Substitutions in a minibinder against putative nickel-responsive regulator 2

The target is putative nickel-responsive regulator 2, with the sequence: MMRISMSLPKKLLNEFDEVLRDRGYQSRSKGIRDALKDYIVRYQWMNEMEGERIGIIAVIYDHHYTGVMEDLADIQHDYREYINAVMHVHMTERHCLEVIVVKGDVAKIRELTEKMMRLKGVEHVRLTSTSTEQKIEHEH

The starting minibinder has the sequence: GPRRWLFGIILFPGGKPYTSEIDFSSEAELRRALERRLARHADAFSKAEVEALLEAGRAVAELLQ

Predicted starting complex, target first:
Amino acid sequence: MMRISMSLPKKLLNEFDEVLRDRGYQSRSKGIRDALKDYIVRYQWMNEMEGERIGIIAVIYDHHYTGVMEDLADIQHDYREYINAVMHVHMTERHCLEVIVVKGDVAKIRELTEKMMRLKGVEHVRLTSTSTEQKIEHEH
Amino acid sequence: GPRRWLFGIILFPGGKPYTSEIDFSSEAELRRALERRLARHADAFSKAEVEALLEAGRAVAELLQ
Repeated sequence: MMRISMSLPKKLLNEFDEVLRDRGYQSRSKGIRDALKDYIVRYQWMNEMEGERIGIIAVIYDHHYTGVMEDLADIQHDYREYINAVMHVHMTERHCLEVIVVKGDVAKIRELTEKMMRLKGVEHVRLTSTSTEQKIEHEH
Repeated sequence: GPRRWLFGIILFPGGKPYTSEIDFSSEAELRRALERRLARHADAFSKAEVEALLEAGRAVAELLQ
């Protein structure tokens, strides 16, 4: 077992500790190990996926950041053939949530997700795969 | 009363945008509104796509709680 030290924002750590308590964790170290495992497994899963998928991309951005909405719109226009639906919610005076339902080649969907992640003013992007068309057609 | 949310939705049936707004205060209300919009375009979305959109709506409602 290796011992390390790190500095974390107090608010982040407090929120993490609340989640650990809610989930019944007895140790912060165990909670961190499980969070790291989950992060690693999710990354490996995303990079091993191939073929066509249906996915959901959640984007949280600061709509007061100059140009972010135009940049998001430009990216979505470039990938329009993969986009089946867009939901847009003004969460607060400053932040918007966009939820994008996508279908198509997973490499393109990943590329779209990564382009949005790189934008200034975009604070969080998450891609989740929910189902595949092949699975549904197979389940007569 | 409970907080109400207004959000825009753009569906792309056959690749053509259909824009509307949904006013809701609960997951159940949002789900019914999404189902009504999807029913207008019943042949444009597969069962998997409908399920993905409804799951997205459920996740949005949970996040806004």

All structures and binding effects here are model predictions, so experiments might show something different.

1. The first variant makes Ile10Thr in the binder's first strand, where Ile10 forms a backbone hydrogen bond with target Val86. It is predicted to bind more tightly than the start and becomes the incumbent. Thr10 keeps that bond, and binder Ala52 now rests against target Ile56. Threonine retains the branched shape that suits a strand, but the contacts do not clearly explain the gain.

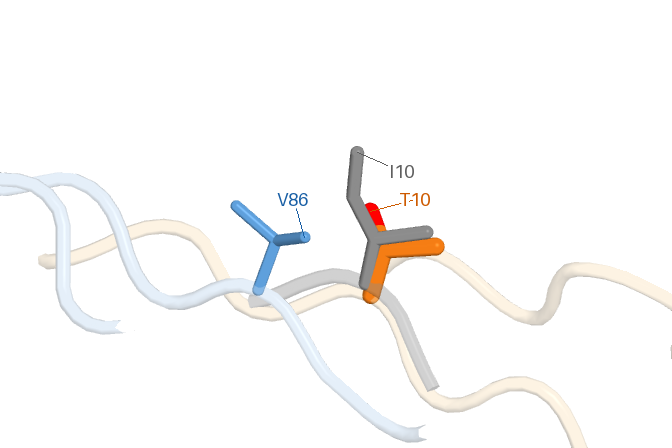
Ile10Thr beside target Val86, with the old side chain in gray, the new one in orange and the target in blue. Throughout, dashed lines are the polar contacts of just the one model drawn; the text counts only contacts that most of the models share.

2. Thr10Val swaps a hydroxyl for a methyl group at the same position, still paired with target Val86. Predicted binding is weaker, so Thr10 stays. The backbone bond survives, which suggests that in this setting a polar side chain suits the position better than valine or isoleucine.

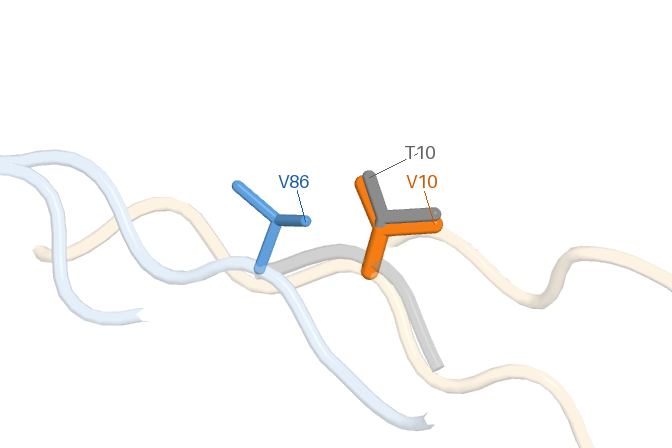
Thr10Val beside target Val86.

3. Trp5Tyr alters a first-strand residue that only grazes target Val89, His90 and Met91. The variant is predicted to bind about as tightly as the incumbent and is set aside. Tyr5 makes no lasting contact with the target, so the larger ring probably contributes little at this stage.

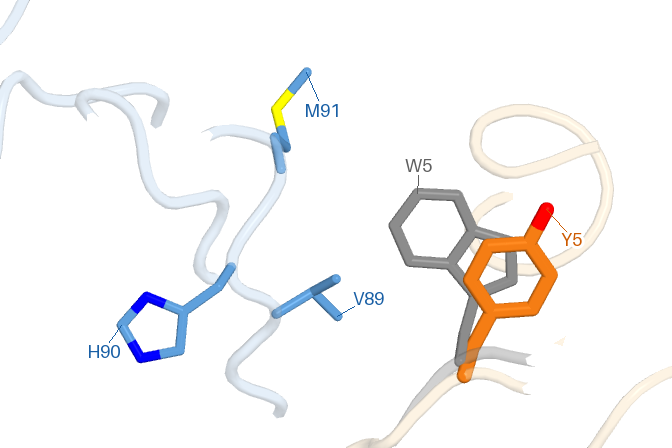
Trp5Tyr with target Val89, His90 and Met91.

4. In the binder's second helix, Ala52Leu enlarges a side chain that lies against target Ile56. This variant is predicted to bind more weakly, and Ala52 remains. It cannot be placed reliably on the target, so its contacts are unknown. Leucine may be too bulky where the helix approaches the target's sheet.

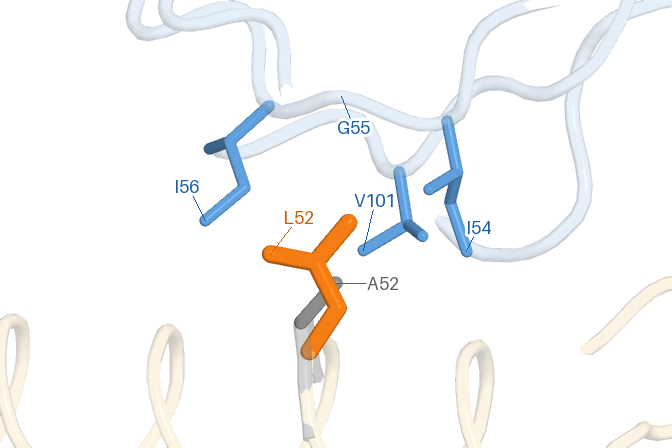
Ala52Leu with target Ile54, Gly55, Ile56 and Val101.

5. Phe45Asn puts a small polar side chain in a binder loop, where the phenylalanine brushes target Asn84. The prediction is for much weaker binding, and the incumbent stands. No dependable bound arrangement emerges. So light a contact hardly explains the loss; the ring may instead help hold the binder's own fold together.

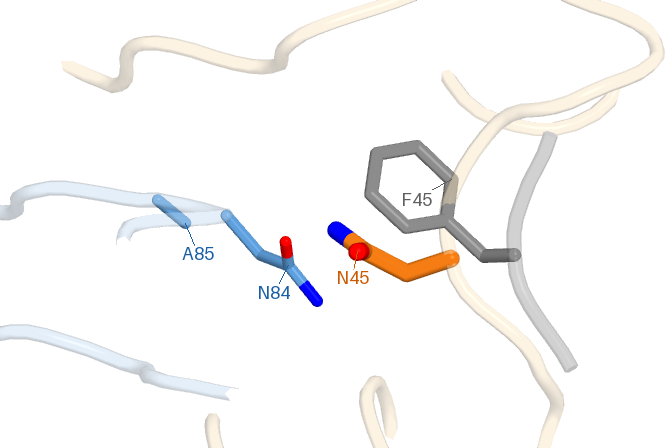
Phe45Asn, laid onto the earlier design's pose, with target Asn84 and Ala85.

6. Ser46Glu changes the next loop residue, which has marginal contact with target Ile54. Predicted binding is essentially unchanged, and Ser46 is kept. Glu46 does form a salt bridge with target Lys103. That lysine already pairs with binder Glu49, and a second acid may gain little once the cost of shedding water is paid.

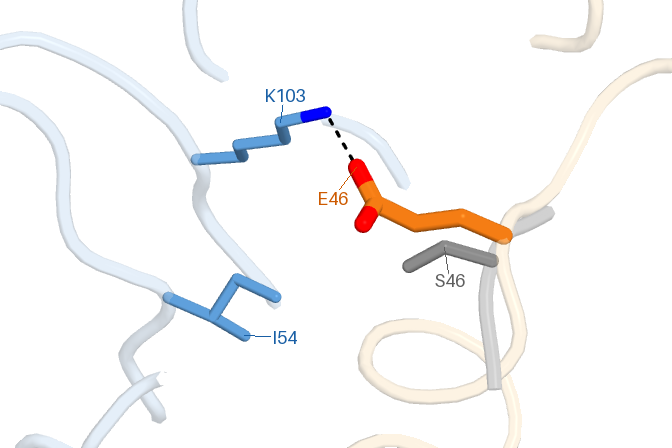
Ser46Glu with target Ile54 and Lys103.

7. Lys47Thr removes a charge from the second helix, at a residue with no persistent target contact. The variant is expected to bind much like the incumbent and is not adopted. Thr47 also stays clear of the target, which probably explains the indifference.

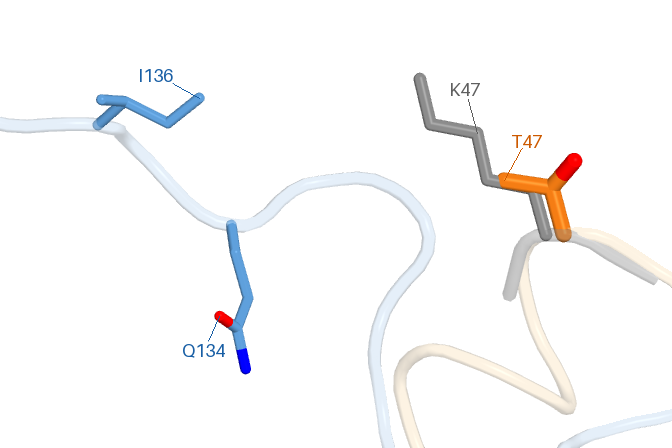
Lys47Thr with target Gln134 and Ile136.

8. Phe7Val shrinks a first-strand side chain that presses against target Met87 and Val89. The variant is predicted to bind much more tightly and becomes the incumbent. Val7 keeps both partners, while binder Val60, Leu63 and Leu64 gain contacts with target Met87, Leu97 and Met91, respectively. Binder Ala52 leaves target Ile56. A likely reading is that the ring crowds the interface, and its removal lets the end of the second helix settle onto the target.

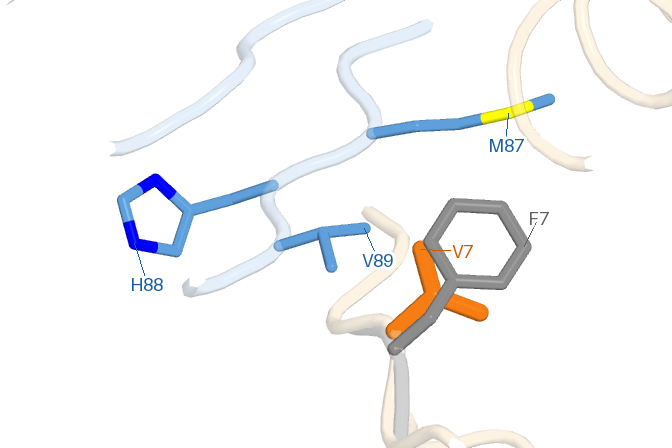
Phe7Val with target Met87, His88 and Val89.

9. Near the end of the second helix, Leu63Lys replaces a residue that touches target Leu97. There is little change in predicted binding, so Leu63 stays. Lys63 reaches the same partner, plausibly with the hydrocarbon part of its side chain while its charge remains in water.

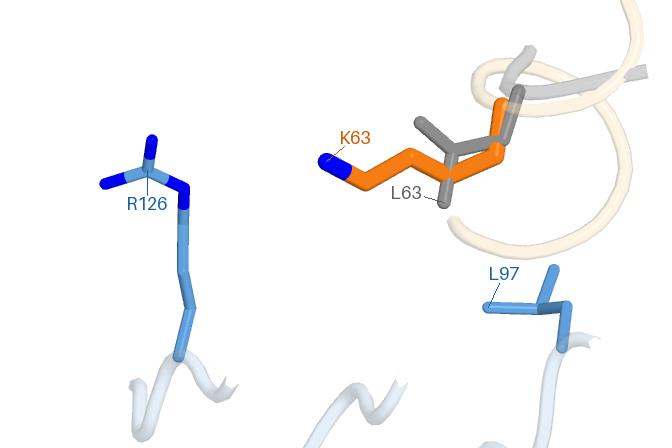
Leu63Lys with target Leu97 and Arg126.

10. Leu34Tyr puts an aromatic ring in the first helix, where the leucine meets target Met87. Modelled binding is about the same, and the incumbent is retained. Tyr34 still meets that methionine, binder Phe45 settles against target Asn84, and binder Leu53 shifts from target Met87 to Val101. The interface seems to absorb the larger residue without net benefit.

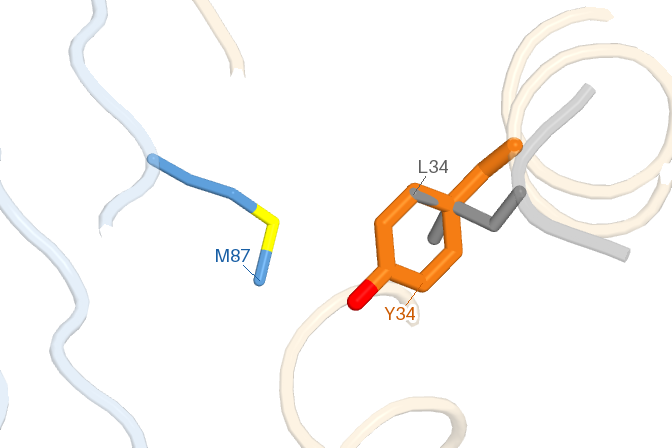
Leu34Tyr beside target Met87.

11. Arg58Gln neutralizes a second-helix residue that lacks a regular partner on the target. The variant is predicted to bind neither more tightly nor more weakly, and Arg58 remains. Gln58 finds no partner either. Binder Glu55 loses its contact with target Ile56, suggesting that this contact matters little.

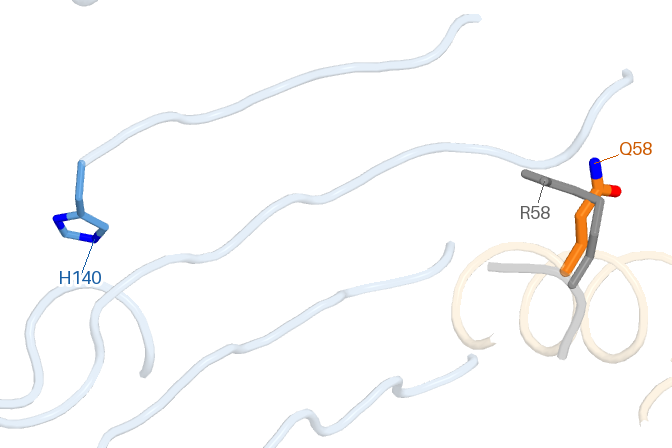
Arg58Gln with target His140.

12. Leu53Ile moves the branch point of a second-helix side chain that leans on target Met87. Tighter binding is predicted, and this variant takes over as the incumbent. Ile53 lies against target Ala85 and Val101 instead, and binder Phe45 gains contact with target Asn84. Isoleucine's shape may fit this hydrophobic patch better. Leu34Tyr produces similar shifts without a gain, so the contact with target Ala85 may be what distinguishes them.

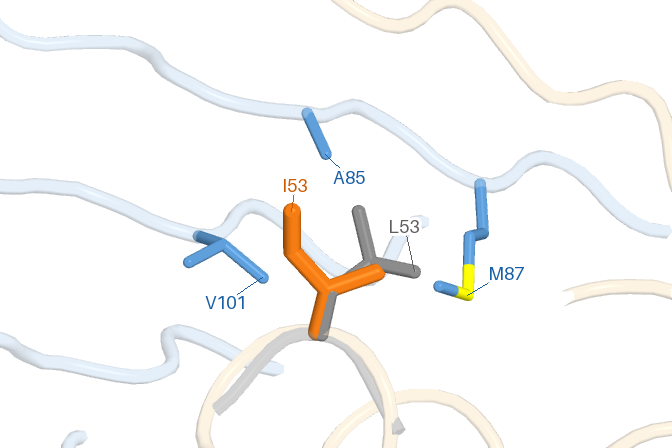
Leu53Ile with target Ala85, Met87 and Val101.

13. Val7Ala further trims the strand residue that sits against target Met87 and Val89. Predicted binding holds level, and Val7 is carried forward. Ala7 only skims target His88 and Val89, while binder Leu64 picks up target Leu97. Taken with Phe7Val, this suggests that avoiding bulk at position 7 matters more than the side chain's own contacts.

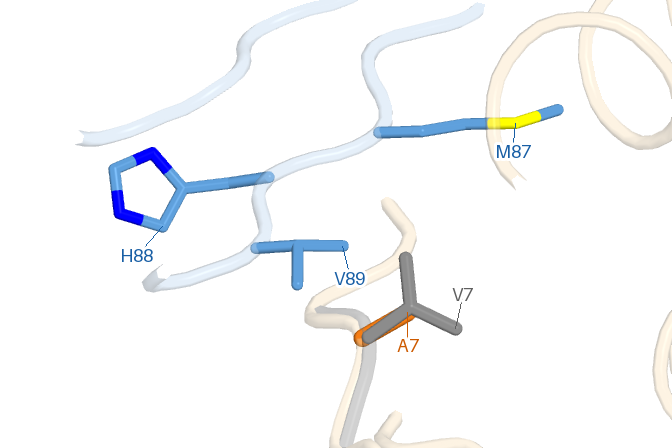
Val7Ala with target Met87, His88 and Val89.

14. Early in the second helix, Ala48Met lengthens a residue in glancing contact with target Ile54 and Glu133. The variant is predicted to bind about equally well, leaving the incumbent in place. Met48 makes fuller contact with target Ile54, but the cost of ordering a flexible side chain may cancel the benefit.

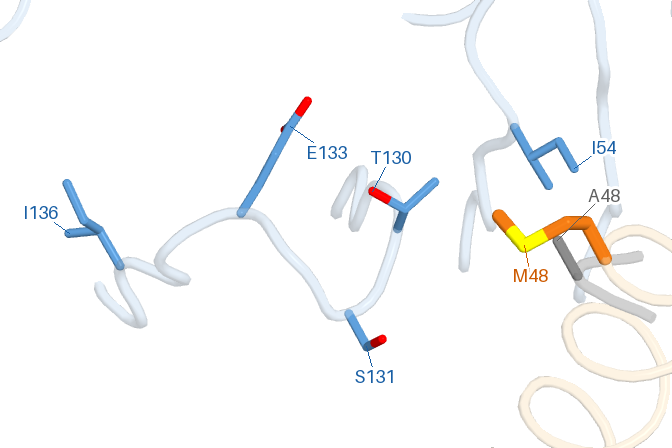
Ala48Met with target Ile54, Thr130, Ser131, Glu133 and Ile136.

15. Ile9Asn introduces an amide into the first strand, where the isoleucine rests on target Met87. This variant is predicted to bind far more weakly, so Ile9 stays. Asn9 still touches the methionine, but binder Phe45 loses target Asn84 and binder Ala56 loses target Met87. A polar group is probably costly to bury in this hydrophobic cluster, and asparagine is also less suited to a strand.

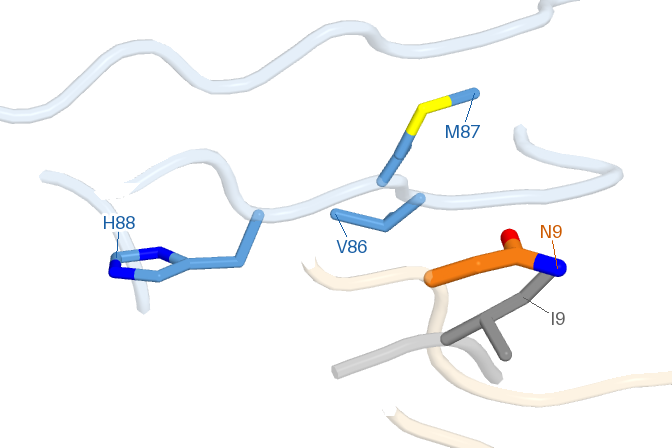
Ile9Asn with target Val86, Met87 and His88.

16. Ala48Gln places a long polar side chain where alanine lightly touches target Ile54 and Glu133. Computed binding scarcely moves, and Ala48 is kept. Gln48 only brushes target Ile54. With alanine, methionine and glutamine faring alike, this looks like a tolerant position at the rim of the interface.

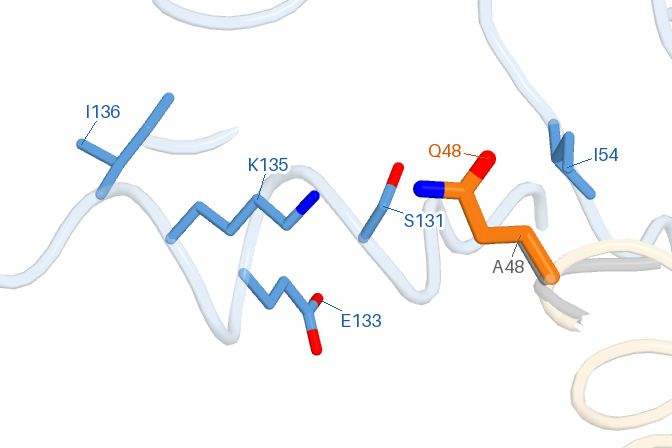
Ala48Gln with target Ile54, Ser131, Glu133, Lys135 and Ile136.

17. Thr10Val returns, now in an incumbent carrying Val7 and Ile53, with Thr10 still bonded through its backbone to target Val86. This time the variant is predicted to bind about as tightly, and Thr10 remains. Val10 preserves the bond, while binder Ile9 loses contact with target Met87. The contacts do not explain the difference from variant 2; threonine's advantage may depend on the surrounding sequence.

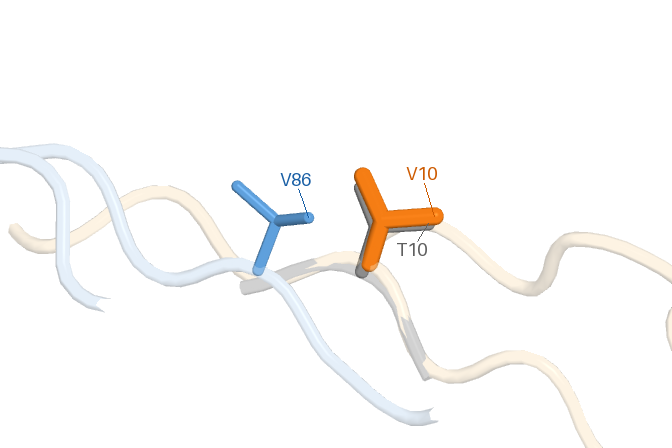
Thr10Val next to target Val86.

The best design overall is variant 12, which carries Phe7Val + Ile10Thr + Leu53Ile. It is predicted to bind much more tightly than the start, and its interface is modelled with confidence.

Its sequence is: GPRRWLVGITLFPGGKPYTSEIDFSSEAELRRALERRLARHADAFSKAEVEAILEAGRAVAELLQ

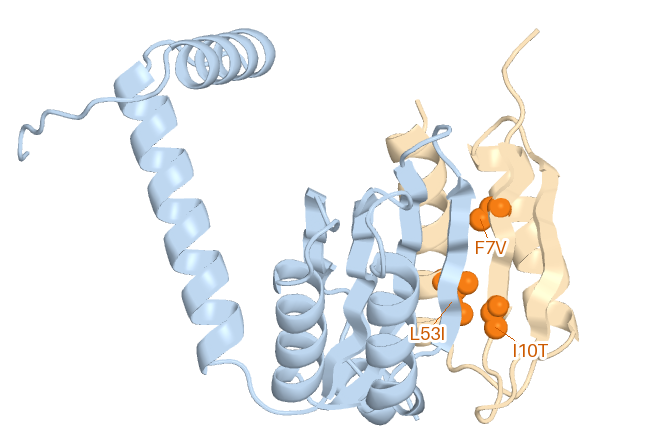
The whole final complex, with the target in pale blue, the binder in pale orange and the side chains that differ from the start as orange spheres.

Against this target, the predictions favor a binder that pairs a strand with the target's sheet and covers the neighboring hydrophobic face with a helix. Binder Gly8, Thr10 and Phe12 make backbone hydrogen bonds with target His88, Val86 and Asn84, respectively. Binder Val7, Ile9, Leu34, Ala56 and Val60 gather around target Met87. Binder Leu63 and Leu64 extend the cover to target Leu97, Val89 and Met91, and binder Glu49 adds polar links to target Asn84 and Lys103.

The favored binder side chains are a small nonpolar one at position 7, a hydrophobic one at 9, isoleucine at 53 facing target Ala85 and Val101, and phenylalanine at 45. Threonine is preferred at 10, although its edge over valine is not consistent. The predictions argue against a bulky ring at 7, asparagine at 9 or 45, and leucine at 52. The substitutions tried at 5, 34, 46, 47, 48, 58 and 63 are tolerated, but even those that add a salt bridge or a hydrophobic contact bring no clear gain in predicted binding.